Q: Which surface of the spliceosomal protein DIB1 does this antibody Fv cover?

The target is: MSYFLPHLTNGWQVDQAILSEEDRVVVIRFGHDWDPTCMKMDETLYGIAEKVKNFAVDITEVPDFNKMYELYDPCTVMFFFRNKHIMIDLGTGNNNKINWALEDKQELIDIIETVYRGARKGRGLVVSPKDYSTKYKY

The starting design is: VH: QVQLKQSGPGLVAPSQSLSITCTVSGFSLGLISVSWVRQPPGKGLEWLGVILLFGSTGYNSALKSRLTISKDNSKSQVFLKMNSLQSEDTARYYCASIRIGIGAPYYWGQGTSVTVSA VL: DVLMTQSPLSLPVSLGDQASISCRSSQSLLDFLGIENLEWYLQKPGQSPKLLIYKVSNRASGVPNRFSGSGSGTDFTLKISRVEAEDLGVYYCFQNSHEVYTFGGGTKLEIK

A: It covers an exposed helix, roughly Trp12 to Leu19, and neighbouring patches around Asp64 and Asn83. All structures and binding effects here are predictions, not measurements. H: and L: mark the antibody's heavy and light chains, each numbered sequentially, and unprefixed residues belong to the target.

Q: What does H:Leu29Tyr/H:Gly103Asn do?

A: Computed binding goes up, and this mutant becomes the working design. Neither old residue makes a lasting contact. In CDR-H3, H:Asn103 now hydrogen-bonds to Gln16, while H:Tyr29 in CDR-H1 grazes Asn83. The pairing of amides may help, but neither edit is tested alone.

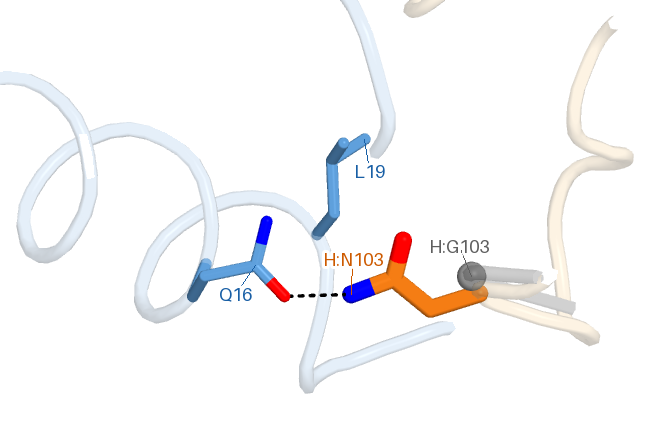
H:Gly103Asn beside Gln16 and Leu19, with the old residue gray, the new one orange and target residues blue. The close-ups each come from a single predicted structure, whose polar contacts are dashed; some don't hold up in repeat predictions, and the text doesn't count them.

Q: How about H:Gly101Asp/L:Tyr101Leu?

A: By the model, it is much less likely to bind. In CDR-L3, L:Leu101 still rests against Trp12 but cannot make the tyrosine's hydrogen bond. H:Asp101 also puts a negative charge near Glu22, which may repel it.

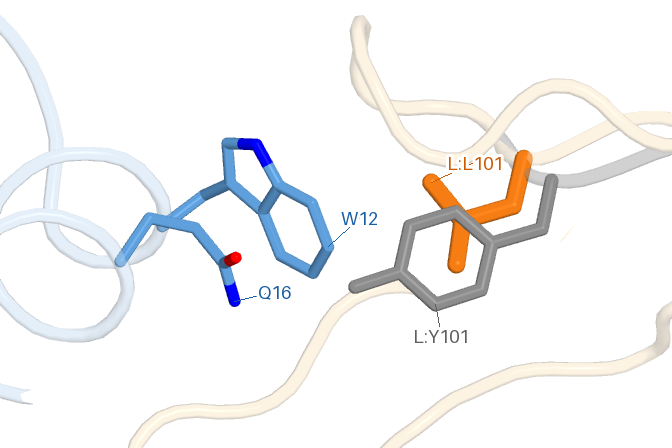
L:Tyr101Leu beside Trp12 and Gln16.

Q: And H:Leu31Phe/H:Ser56Trp/L:Ser97Leu/L:Tyr101Lys?

A: Computed binding falls steeply. The edits remove side chains that hydrogen-bond to Asp64 and Trp12, but the mutant cannot be placed reliably on the target, so no new contacts explain the drop.

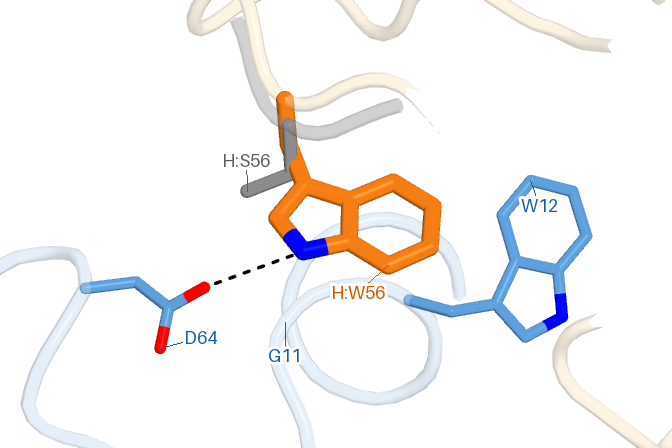
H:Ser56Trp with Gly11, Trp12 and Asp64.

Q: What comes of H:Leu53Gly/H:Ile100Val?

A: The model finds it more likely to bind, and both edits join the working design. In CDR-H2, H:Gly53 gives up packing against Leu19 and Asn83 but keeps its backbone bond to Asp15. H:Val100 adds contacts with Leu19 and Glu22, and H:Ser33 gains a hydrogen bond to Asn83. Smaller side chains may let the loops settle closer.

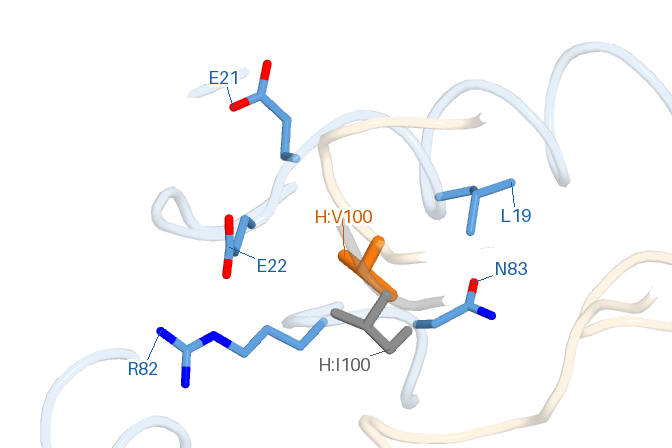
H:Ile100Val with Leu19, Glu22, Arg82 and Asn83.

Q: What about H:Ser33Leu/H:Ser56Asn?

A: Computed binding goes down sharply. H:Leu33 lies against Leu19 and Asn83 but lacks the hydroxyl that bonds to Asn83. H:Asn56 still bonds to Gly11 and Asp15, though it leaves Trp12, and H:Gly55 loses its backbone bond to Asp15. The added packing seems a poor trade for these polar contacts.

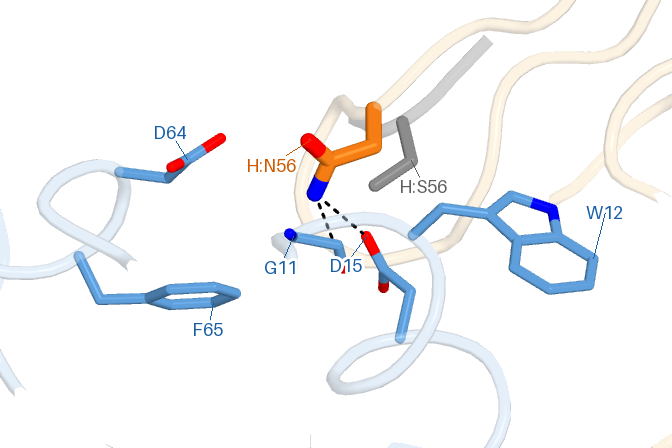
H:Ser56Asn near Gly11, Trp12 and Asp15.

Q: How does H:Gly53Ser/H:Phe54Trp fare?

A: It is less likely to bind, by the model. H:Ser53 bonds to Asn83, while H:Ser33 stops doing so. The larger ring of H:Trp54 reaches Met68 and Tyr69 but leaves Asn83 and Lys84, suggesting that the bulk changes how the loop sits.

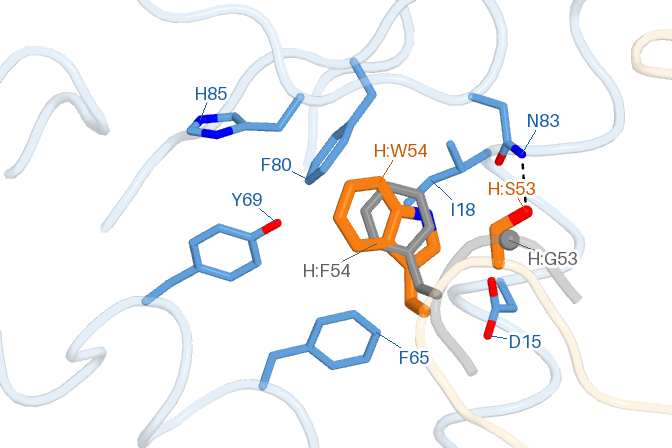
H:Gly53Ser/H:Phe54Trp among Asp15, Ile18, Tyr69, Phe80 and Asn83.

Q: And H:Leu52Ile/H:Phe54Ile?

A: There is a large drop in computed binding. H:Ile52 loses Gln16, and H:Ile54 leaves Asp15, Ile18 and Phe80 to lie by Asp64, Phe65 and Met68. Backbone bonds to Asp15 go too. Side chains that branch near the backbone may fit this loop poorly.

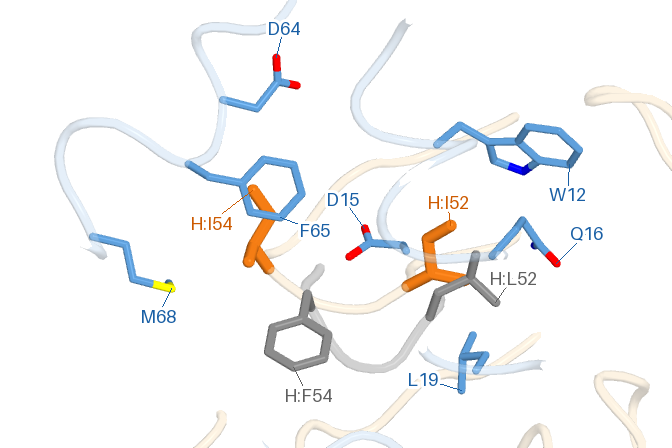
H:Leu52Ile/H:Phe54Ile with Trp12, Asp15, Gln16 and Phe65.

Q: What happens with H:Gly30Arg/H:Gly53Ala?

A: The model makes binding far less likely. H:Arg30 finds no stable partner where glycine skims the target. The methyl of H:Ala53 meets Asn83, which loses its hydrogen bonds to H:Leu31 and H:Ser33. Even a small group may crowd this spot, though the arginine could also be responsible.

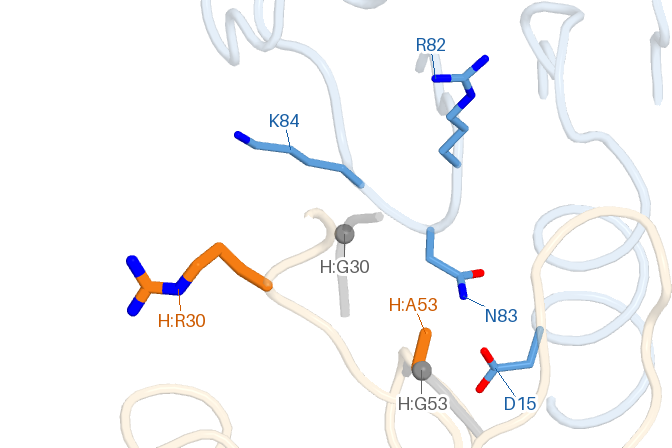
H:Gly30Arg/H:Gly53Ala with Asp15, Arg82, Asn83 and Lys84.

Q: What of H:Tyr29Glu/H:Ser56Val/H:Thr57Asn/H:Gly101Leu?

A: Computed binding goes far down. H:Glu29 loses the ring's packing against Glu22 and Arg82, and H:Asn57 makes no lasting contact. Nonpolar H:Val56 forfeits hydrogen bonds to Gly11 and Asp15, while H:Leu101 touches Glu22 but loses the backbone bond to Leu19. Any of these losses could matter.

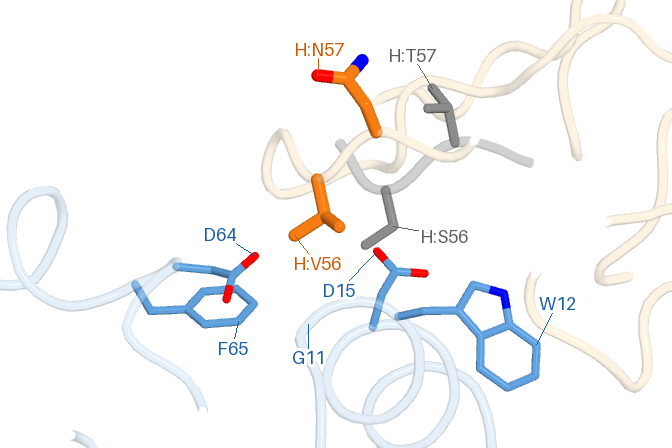
H:Ser56Val/H:Thr57Asn near Gly11, Trp12, Asp15 and Asp64.

Q: How about H:Tyr29Phe/H:Ser33Gln/H:Gly55Ile/H:Ser56Thr?

A: This mutant is much less likely to bind, by the model, and it sits differently. H:Gln33 bonds to Asp15 and Gln16 instead of Asn83, and H:Thr56 to Asp64 instead of Gly11 and Asp15. H:Phe29 and H:Ile55 lose steady contact. The new bonds apparently cannot replace the old network.

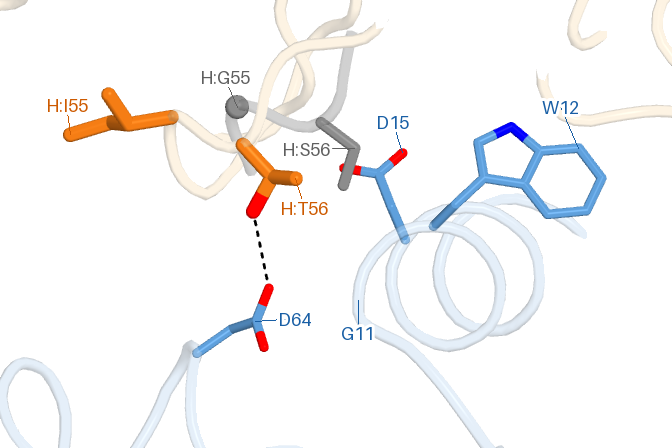
H:Gly55Ile/H:Ser56Thr with Gly11, Asp15 and Asp64.

Q: And H:Tyr29Gln/H:Phe54Tyr?

A: Computed binding goes down. H:Tyr54 stays against Ile18 and Phe80 and adds a bond to the His85 backbone, but leaves Asn83 and Lys84. H:Gln29 only brushes Arg82, and H:Ser33 loses its Asn83 bond. These losses seem to outweigh the gain.

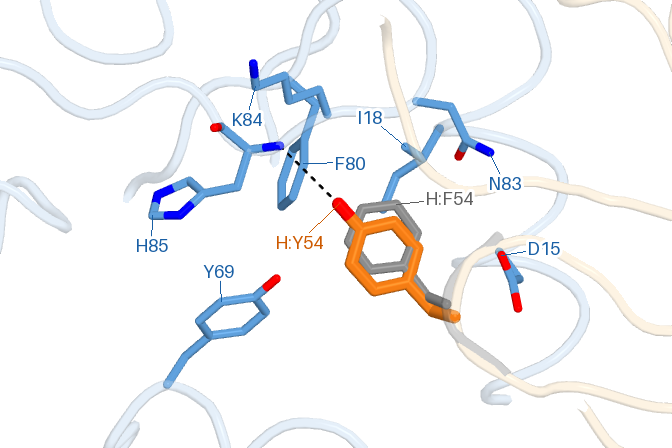
H:Phe54Tyr among Ile18, Phe80, Asn83 and His85.

Q: What does H:Tyr29Leu/H:Leu31Arg/H:Ser56Lys/H:Asn103Thr do?

A: It lowers computed binding greatly. The antibody shifts, and H:Lys56 forms a salt bridge with Asp64 while losing Gly11, Trp12 and Asp15. H:Arg31 brings a positive charge close to Lys84, probably at a cost. H:Leu29 loses contact, and H:Thr103 loses the Gln16 bond.

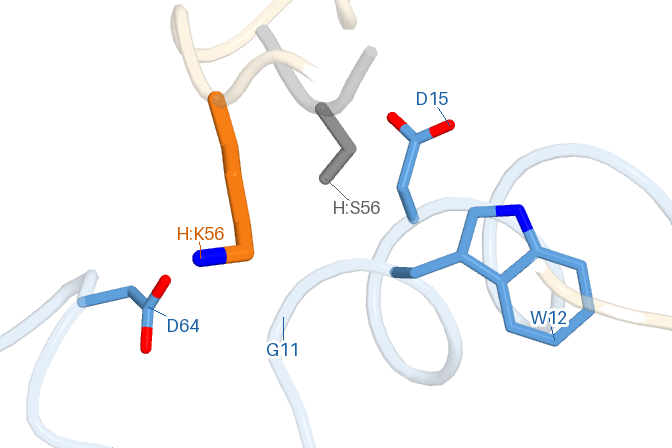
H:Ser56Lys near Trp12, Asp15 and Asp64.

Q: What about H:Ser56Arg/H:Asn103Leu/H:Pro105Met/L:His98Asn?

A: It is more likely to bind, by the model, and becomes the working design. H:Arg56 gives up serine's side-chain bonds for a salt bridge with Asp64, keeps the backbone bond to Asp15, and lies along Gly11, Trp12 and Phe65. H:Leu103 drops the Gln16 bond and rests against Leu19 and Ser20. H:Met105 stays clear of the target, and L:Asn98 grazes Trp12. Arginine may suit the site because it reaches Asp64 while staying on the helix, unlike the earlier lysine, but its effect is not isolated.

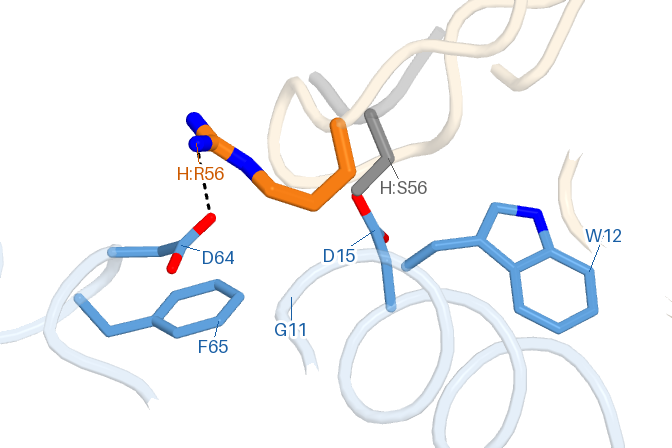
H:Ser56Arg with Gly11, Trp12, Asp15, Asp64 and Phe65.

Q: How does H:Ser33His/H:Gly101Asp fare?

A: Computed binding drops heavily. No dependable arrangement emerges, so the cause is uncertain. Histidine may be too large for serine's place by Leu19 and Asn83, and aspartate replaces a glycine whose backbone bonds to Leu19.

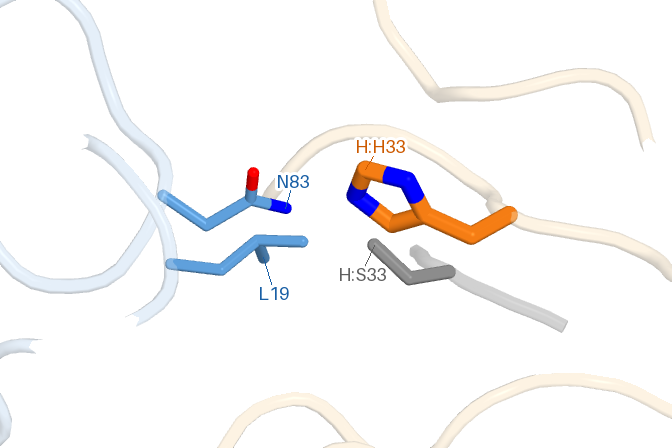
H:Ser33His beside Leu19 and Asn83.

Q: And H:Arg56Met/L:Phe32Asn/L:Asn98Val/L:Glu99Trp?

A: By the model, binding becomes far less likely. Neutral H:Met56 cannot form the Asp64 salt bridge. In CDR-L1, L:Asn32 bonds to Gln13 and the His7 backbone but loses the ring's broad contact with Leu8 and the helix. Both losses plausibly matter. L:Trp99 stays against Trp12, while L:Val98 has no stable contact.

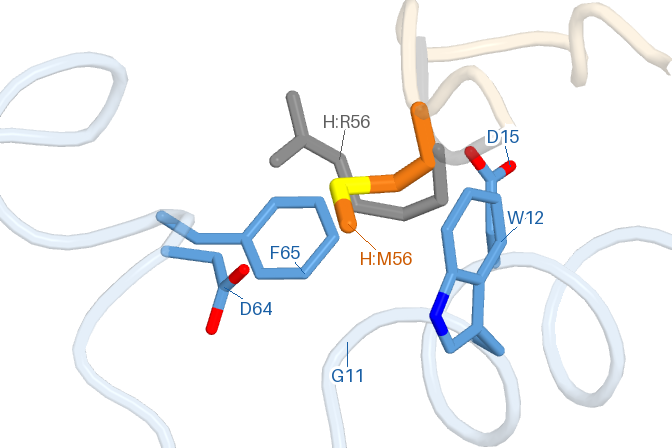
H:Arg56Met near Gly11, Trp12 and Asp64.

Q: What happens with H:Leu31Asp/H:Gly53Phe?

A: Computed binding goes down a long way. H:Asp31 keeps the backbone bonds to Asn83. H:Phe53 loses its Asp15 bond and presses against Ile18 and Phe80, where H:Phe54 normally lies, so the rings may compete. H:Tyr29 also loses packing.

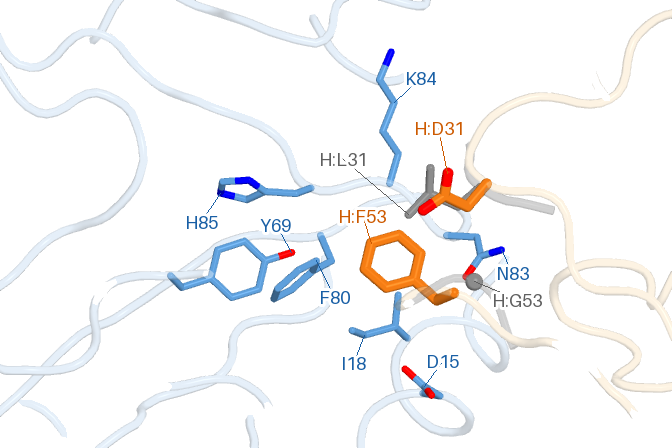
H:Leu31Asp/H:Gly53Phe among Asp15, Ile18, Phe80 and Asn83.

Q: Which design comes out best?

A: The one carrying H:Leu29Tyr/H:Leu53Gly/H:Ser56Arg/H:Ile100Val/H:Gly103Leu/H:Pro105Met/L:His98Asn. By the model it is far more likely to bind than the start, and its interface is predicted with confidence.

Its sequence is: VH: QVQLKQSGPGLVAPSQSLSITCTVSGFSYGLISVSWVRQPPGKGLEWLGVILGFGRTGYNSALKSRLTISKDNSKSQVFLKMNSLQSEDTARYYCASIRVGILAMYYWGQGTSVTVSA VL: DVLMTQSPLSLPVSLGDQASISCRSSQSLLDFLGIENLEWYLQKPGQSPKLLIYKVSNRASGVPNRFSGSGSGTDFTLKISRVEAEDLGVYYCFQNSNEVYTFGGGTKLEIK

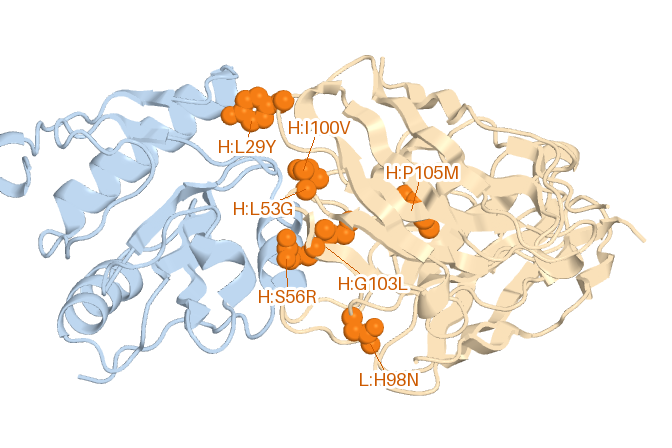
The whole complex, with the target pale blue, the antibody pale orange and side chains that differ from the start as orange spheres.

Q: What does this target want from a binder?

A: The predictions favor hydrophobic cover for the helix: H:Leu52, L:Phe32 and L:Tyr101 around Trp12, and H:Ile98, H:Val100 and H:Leu103 around Leu19. They favor an aromatic ring the size of H:Phe54 against Ile18 and Phe80, and H:Tyr29, which ends up along Phe81 and Arg82, bonded to the backbones of Ala119 and Arg123. Positive H:Arg56 and H:Arg99 pair with Asp64 and Glu22, respectively.

Small residues appear to keep hydrogen bonds within reach: H:Gly53 and H:Gly55 to Asp15, H:Gly101 to Leu19, and H:Ser33, alongside the H:Leu31 backbone, to Asn83. Because every mutant combines edits, these preferences are inferences. The predictions argue against enlarging those small residues, removing the aromatic rings, or placing like charges beside Glu22 or Lys84.